Nanobody mutations against a dual specificity phosphatase domain

The target is a dual specificity phosphatase catalytic domain-containing protein from Neopterygii.

Target sequence: MGNGVNKVLPGLYLGNFKDARDREQLARHNITHILSIHDSAAPLLQEMTYLCIPAADLPTQNLTQYFKESISFMHESRLKGEGCLVHCTGHG

Starting nanobody binder, numbered sequentially along the chain: EVQLVESGGGLVQAGGSLRLSCAASGSISSIRQMGWYRQAPGKQRVVVASIYSSGYISYSNSVKGRFTISRDNAKNTVYLQMNSLKPEDTAVYYCWLQLRTYKTYWGQGTQVTVSS

Predicted starting complex, target first:
């Protein structure tokens, strides 16, 4: 159990799987975008916008494309004045 | 606007098989990811299987080797072949679809009941 999300930049947060499901914490930080990087990454909360990157697929894909997509995704929330949570859990 | 309609659920004895279908209709642009969740009574919904536009497929450990996800891109349809069904597979199964715009759509669900 973590102590909640960690702010790493204005509007950008790092957390764990429990943080990614904690609706009250997400709302408190105005988080509307979730970037999930893990083997079974999939959208979960209906009110959130997700980018899911399957961690096991990274060795077979162009890593530059994933980085560009991730940056663009995080930028989308910033353009709206909203927050983005990044969580990277191990194989789940 | 995208609509998802699941079908193929029902009652089946343990060891049996079912094939679920989820047809997507409406304003469908490029699809990024499709998949299946399930939700058992009183439990949170969990991911069962998903298929990415890259062709990568993931399964939860509880269904690996028994369930197979596939898709028909011409019909915008995703399937879940469920073999060797167990009572613990009893749940409402939902399909979901994410467009490359990140917009995500969820189906209404189809009940699967596996009797012992």
């Amino acid at each position: 159990m973590g102590n909640g999300v960690n702010k790493v930049l204005p509007g950008l947060y790092l957390g764990n799987f429990k943080d990614a499901r904690d609706r009250e914490q997400l709302a408190r930080h105005n988080i509307t975008h979730i970037l999930s990087i893990h083997d079974s990454a999939a959208p979960l909360l209906q009110e959130m916008t997700y980018l899911c990157i399957p961690a096991a697929d990274l060795p077979t894909q162009n890593l530059t494309q994933y980085f560009k997509e991730s940056i663009s995704f995080m930028h989308e929330s910033r353009l709206k004045g909203e927050g983005c949570l990044v969580h990277c859990t191990g194989h789940g | 606007e995208v609509q998802l309609v699941e079908s193929g659920g029902g009652l089946v004895q343990a060891g049996g098989s079912l094939r679920l279908s989820c047809a997507a209709s409406g304003s469908i642009s490029s699809i990024r990811q499709m998949g299946w969740y399930r939700q058992a009574p009183g439990k949170q919904r969990v991911v069962v299987a998903s298929i990415y536009s890259s062709g990568y497929i993931s399964y939860s450990n509880s269904v690996k080797g028994r369930f197979t996800i596939s898709r028909d891109n011409a019909k915008n349809t995703v399937y879940l072949q469920m073999n060797s069904l167990k009572p613990e597979d009893t749940a409402v199964y939902y399909c979901w679809l994410q467009l490359r715009t990140y917009k995500t759509y969820w189906g209404q669900g189809t009940q699967v009941t596996v009797s012992s």

Every binding outcome here is a prediction drawn from computed models of the target–binder complex, not a measurement.

1. What does Y52D/Y56I/Y59L do to the starting binder? In its CDR2 loop, Y52 hydrogen-bonds to the target's A41 backbone and packs against P54, Y56 rests on target P54, A56 and D57, and Y59 grazes target S40. Prediction: The change is very harmful, and no reliable binding pose emerges. Losing two rings around target P54 is a plausible cause, but the mutations cannot be judged separately.

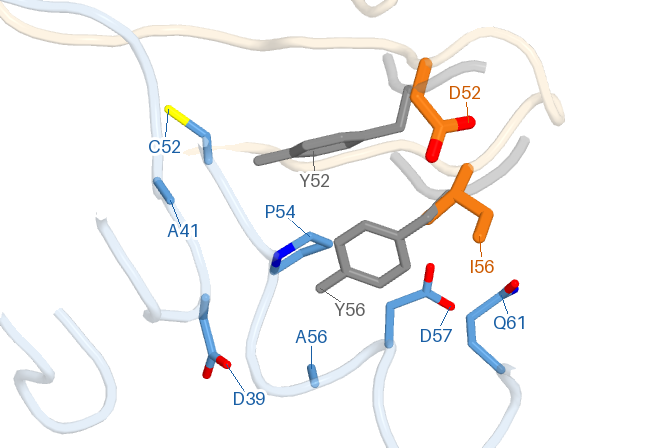
Y52D and Y56I are overlaid on the earlier pose near target A41, P54 and D57, with old side chains gray, new ones orange and target residues blue. Each close-up shows one of several predicted models, with close polar atoms joined by dashes; the text follows the consensus of the predictions, so the two can differ.

2. Does T101S matter? Binder T101, in CDR3, makes no lasting contact with the target. Prediction: It is harmless, though no improvement. Serine makes no lasting contact either, so the lost methyl group probably had little to do. The starting design is kept.

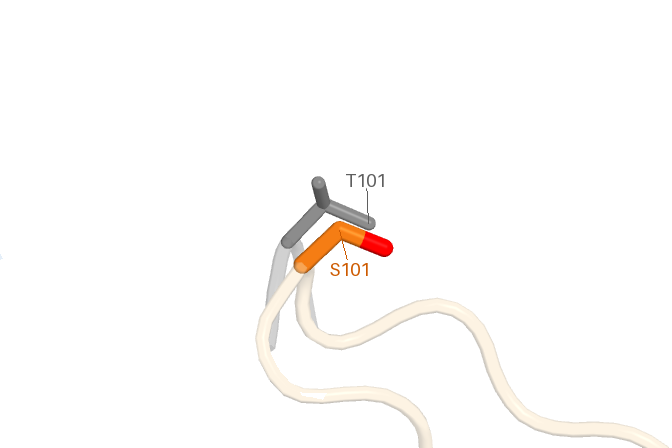
T101S is shown with no target residue close enough to draw.

3. What about Y52K alone? The binder's tyrosine links the target's A41 backbone and P54. Prediction: Binding is much weaker, with no convincing pose. A flexible, charged lysine probably cannot replace a flat ring lying against proline.

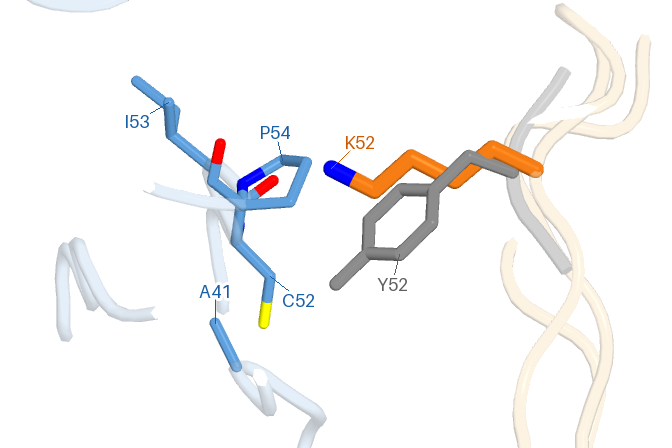
Y52K is overlaid on the earlier pose beside target A41, C52 and P54.

4. How does S54Y/S58G/Y59V fare in CDR2? Binder S54 hydrogen-bonds to target D57, S58 brushes target D39 and S40, and Y59 brushes S40. Prediction: Binding is about the same, and the variant is not kept. Binder Y54 hydrogen-bonds to target D57 and Y66, while G58 and V59 stay peripheral. Binder Y52 gains a bond to the target's C52 backbone, but Y37 loses its packing on target A42 and its bond to the P43 backbone. Gains and losses may cancel.

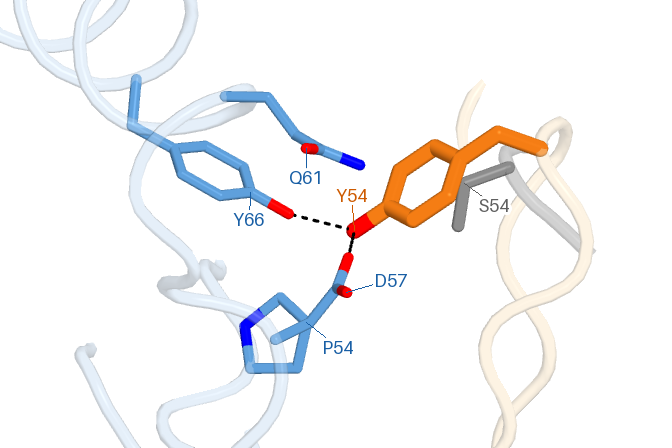
S54Y is shown with target P54, D57, Q61 and Y66.

5. What follows from Y52A/S58R/T104Y? Binder Y52 contacts target A41 and P54, S58 skims target D39 and S40, and T104 in CDR3 packs against target P43. Prediction: The effect is strongly negative, and the binder finds no dependable pose. Removing the ring at 52 could be enough, although the two bulkier replacements may contribute.

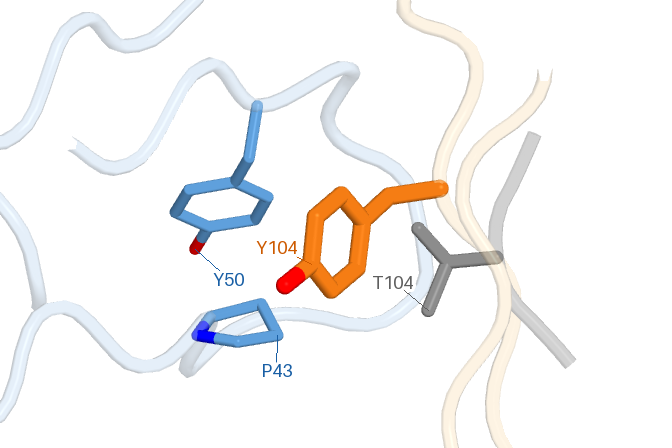
T104Y is shown with target P43 and Y50.

6. What is the effect of Y52M/S54Y/Y102N? Binder Y52 meets target A41 and P54, S54 bonds to target D57, and Y102 in CDR3 covers target T49, L51 and F73. Prediction: The combination is harmful and yields no trustworthy pose. S54Y was tolerated in variant 4, so suspicion falls on the two lost rings, each of which covered a nonpolar surface.

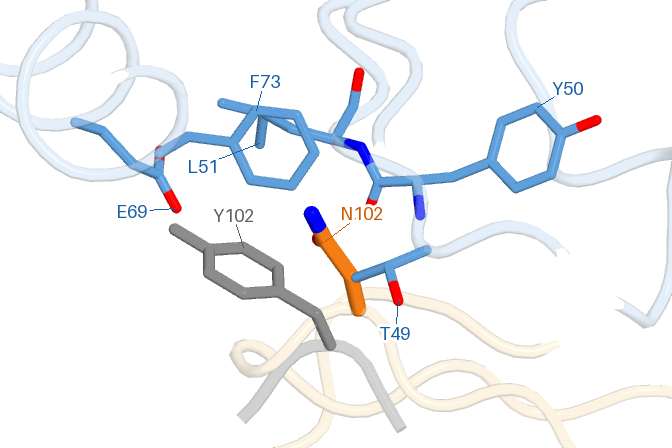
Y102N is overlaid on the earlier pose near target T49, L51 and F73.

7. What happens with Q98V? Binder Q98, in CDR3, hydrogen-bonds to the backbone of target Y50. Prediction: Binding is stronger. Valine packs against target P43, and binder S58 gains a hydrogen bond to the target's D39 backbone. A compact nonpolar group beside the proline appears to be worth more than the glutamine's bond. This becomes the best design so far, and later variants carry Q98V as their starting point.

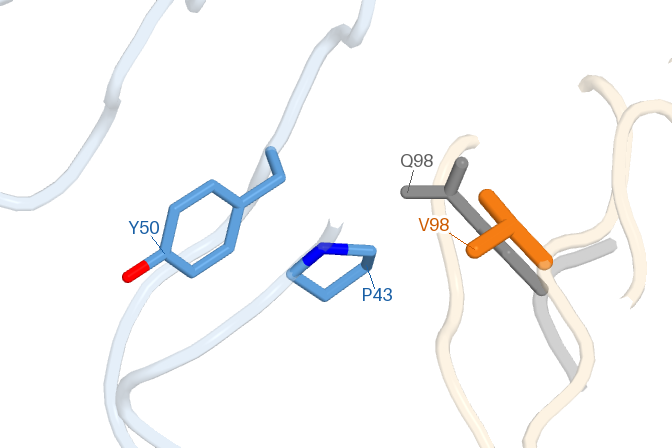
Q98V is shown with target P43 and Y50.

8. How does Q33F affect this design? Binder Q33, in CDR1, hydrogen-bonds to the target's A41 backbone. Prediction: It is very harmful. The phenylalanine packs on target P43 and C52 but cannot make that bond, and neighboring binder R32 loses its own bond to the target's C52 backbone. In this setting, the new packing apparently fails to repay the two lost bonds.

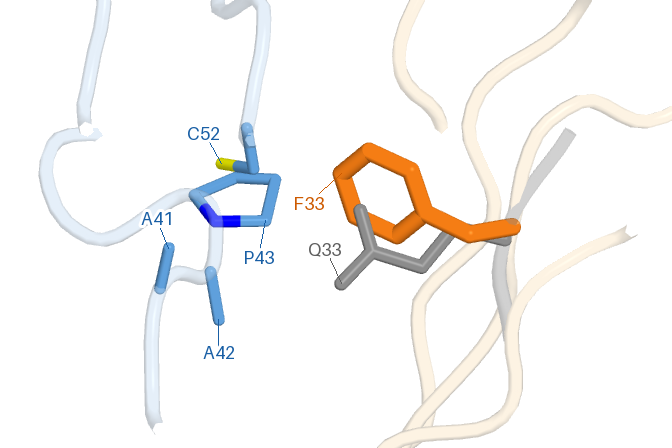
Q33F is shown with target A41, A42, P43 and C52.

9. What does Y52S do? In the best design so far, binder Y52 packs against target P54. Prediction: The effect is strongly negative, with no credible pose. Serine retains a hydroxyl but has neither the reach nor the broad face of tyrosine, which again suggests that the ring matters.

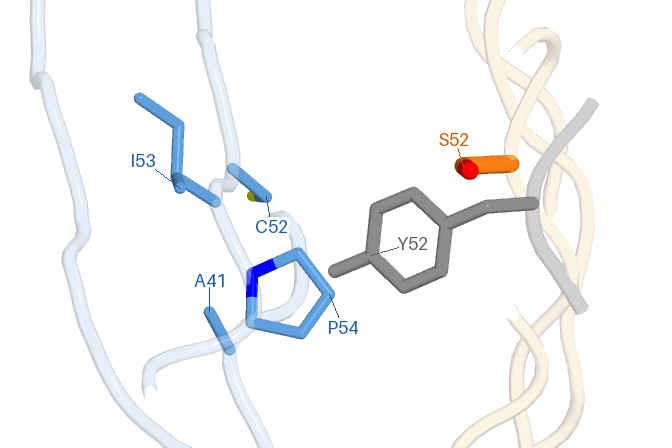
Y52S is shown with target A41, C52, I53 and P54.

10. How does CDR3 respond to T101S/Y102F/T104V? Binder T101 has no stable contact, Y102 lies on target T49, L51, F73 and E76, and T104 touches target P43. Prediction: The effect is neutral, and the variant is not adopted. Binder S101 grazes target E76, F102 still covers target L51 and F73, and V104 packs on target P43 and Y50. The hydrogen bonds from binder Q44 to target R21 and from binder S58 to the target's D39 backbone disappear. These conservative swaps seem to preserve the main nonpolar packing.

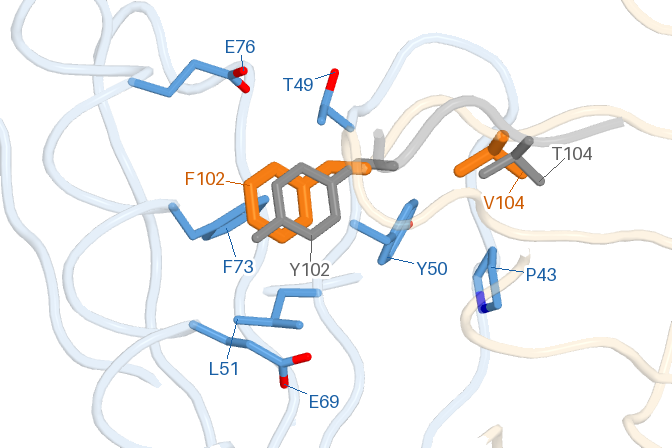
Y102F and T104V are shown with target P43, Y50, L51 and F73.

11. What comes of Q33F/Y102F/T104V? Binder Q33 bonds to the target's A41 backbone, Y102 covers target T49, L51, F73 and E76, and T104 meets target P43. Prediction: Binding is weaker. Binder F33 lies on target P43 and C52, F102 on T49, L51 and F73, and V104 on P43 and Y50. Binder R32 loses its packing on target L51 and its bond to the C52 backbone. The resemblance to variant 8 points toward Q33F.

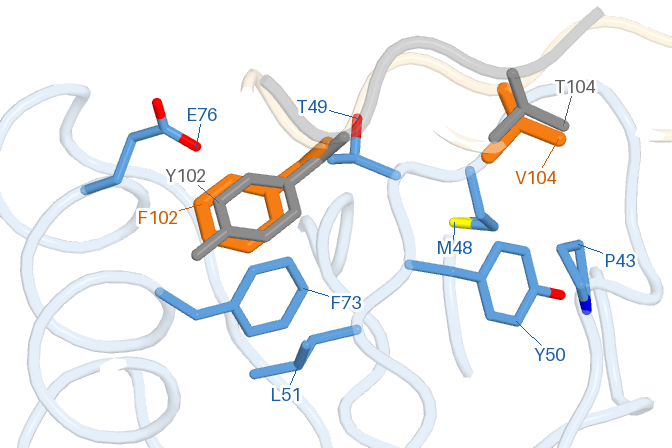
Y102F and T104V are shown with target P43, T49, Y50, L51 and F73.

12. What does S54N/V98F/R100M bring? Binder S54 lightly touches target D57, N62 and Y66, V98 packs on target P43, and R100 in CDR3 forms a salt bridge with target E69. Prediction: The change is very harmful, leaving no reliable pose. Crowding at 98 and the lost charge pair are both possible causes, but neither is isolated.

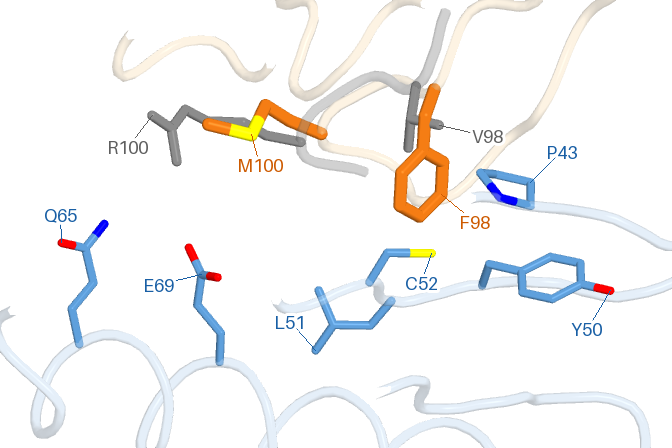
V98F and R100M are shown with target P43, Y50, Q65 and E69.

13. What is the result of Y56N? Binder Y56 spreads across target P54, A56 and D57. Prediction: The effect is negative. Binder N56 and S54 both form hydrogen bonds to target D57, but the ring's packing is gone, as is the bond from binder S58 to the target's D39 backbone. Polar contacts at this likely exposed site seem a poor exchange for a broad aromatic surface.

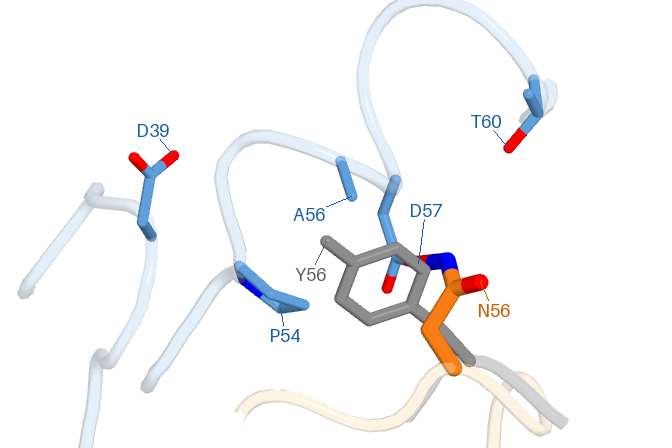
Y56N is shown with target P54, A56 and D57.

14. And T104Y on its own? Binder T104 sits against target P43. Prediction: It is harmful. The tyrosine packs on target P43 and Y50 and hydrogen-bonds to the backbone of target L45 and Q46. However, binder Y102 loses target T49, and binder W106 loses target P43. The large ring probably makes its contacts by displacing its neighbors.

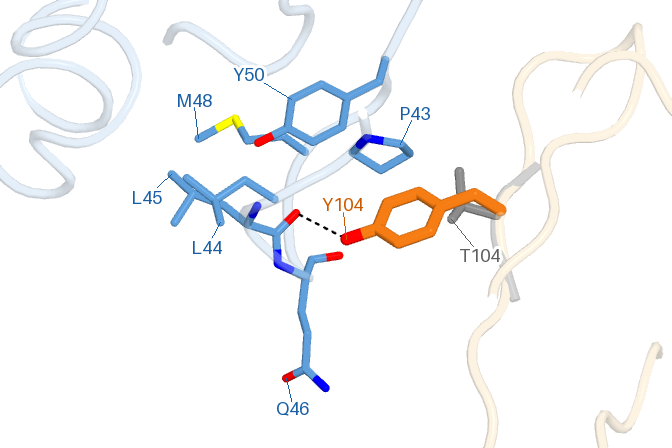
T104Y is shown with target P43, L45, Q46 and Y50.

15. How does Q33F/L99G/Y102F fare? Binder Q33 bonds to the target's A41 backbone, L99 in CDR3 has no lasting contact, and Y102 rests on target T49, L51, F73 and E76. Prediction: Binding is much stronger, and this becomes the best design so far. Binder F33 packs on target L51 and C52, rather than P43 and C52 as in variants 8 and 11. Binder F102 covers target L51, F73 and E76, while G99 has no lasting contact. Binder Y52 gains packing on target C52, and S53 bonds to target Q65 through both backbone and side chain. Binder R32 loses target L51 and the C52 backbone, and binder Q44 loses target R21. Glycine may give CDR3 the room or flexibility to let F33 settle differently, but L99G is never tried alone, so the credit belongs to the combination.

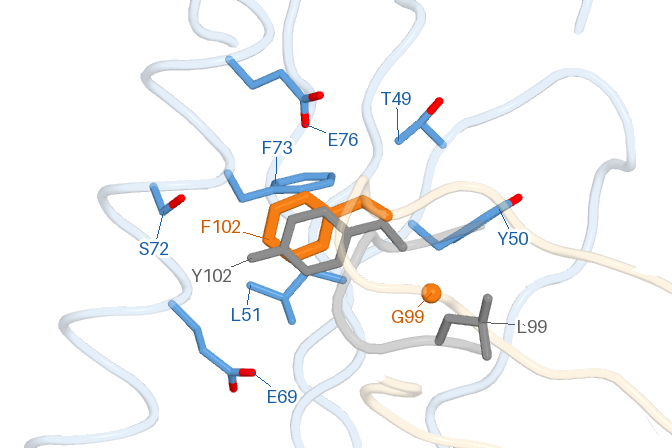
Y102F and L99G are shown with target L51, E69, F73 and E76.

16. What does Y52F/S54T/Y56N do to that design? Binder Y52 bonds to the target's A41 backbone and packs on C52 and P54. Binder S54 bonds to target D57 and Y66 and packs on N62 and Y66, while binder Y56 covers target P54 and D57. Prediction: The effect is strongly negative, and no convincing pose remains. Y56N was already unfavorable alone. The missing hydroxyl at 52 and the added methyl at 54 may add to the damage.

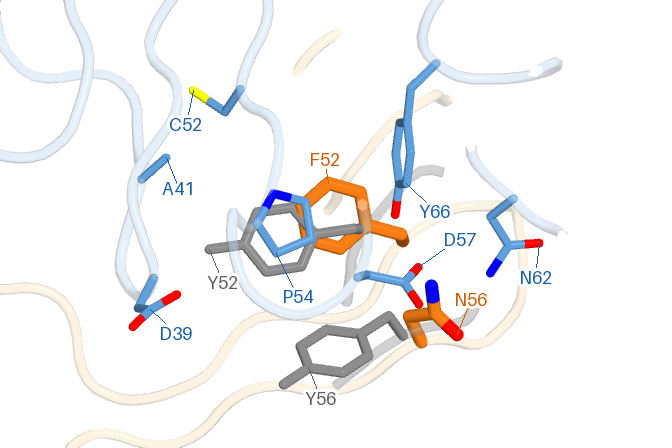
Y52F and Y56N are overlaid on the earlier pose near target A41, P54 and D57.

17. What about Y56L? Binder Y56 lies against target P54 and D57. Prediction: Binding is much weaker, with no dependable pose. Since both polar asparagine and nonpolar leucine fall short, the site probably favors tyrosine's size and flat shape over hydrophobicity alone.

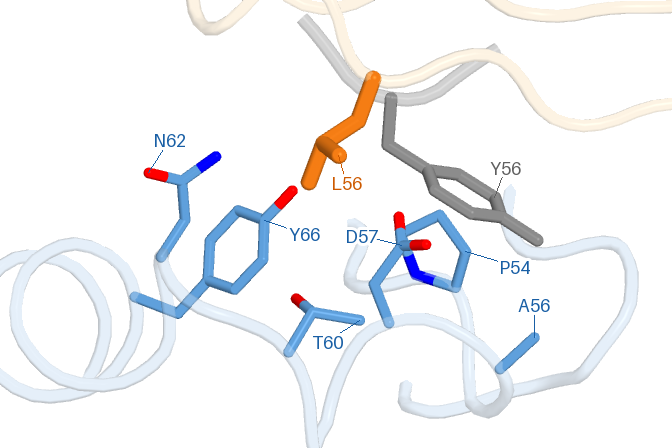
Y56L is shown with target P54, A56 and D57.

The best design overall is variant 15, which carries Q33F/Q98V/L99G/Y102F. Its predicted binding is much stronger than that of the starting design, though the modeled interface is only moderately certain.

Final sequence: EVQLVESGGGLVQAGGSLRLSCAASGSISSIRFMGWYRQAPGKQRVVVASIYSSGYISYSNSVKGRFTISRDNAKNTVYLQMNSLKPEDTAVYYCWLVGRTFKTYWGQGTQVTVSS

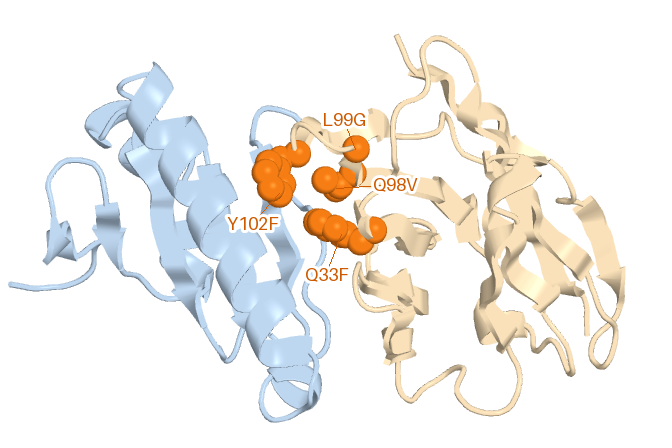
The final complex shows the target in pale blue, the binder in pale orange and the side chains that differ from the start as orange spheres.

What does this target want from a binder? The predictions favor aromatic cover on three patches: binder Y52 and Y56 around target P54, binder F33 and F102 around target L51, C52 and F73, and binder Y37, W96 and W106 around target A42 and P43. Position 102 appears to accept tyrosine or phenylalanine, whereas F33 is favored only in the variant that also has G99 and F102. Compact side chains suit binder positions 98 and 104: valine at 98, and threonine or perhaps valine at 104.

Polar contacts border these patches in the final model. Binder R32 pairs with target E69, binder S53 bonds to target Q65 and E69, binder S54 to target D57 and Y66, and binder S58 to the target's D39 backbone. The predictions argue against replacing Y52 or Y56, putting tyrosine at 104, or introducing F33 by itself.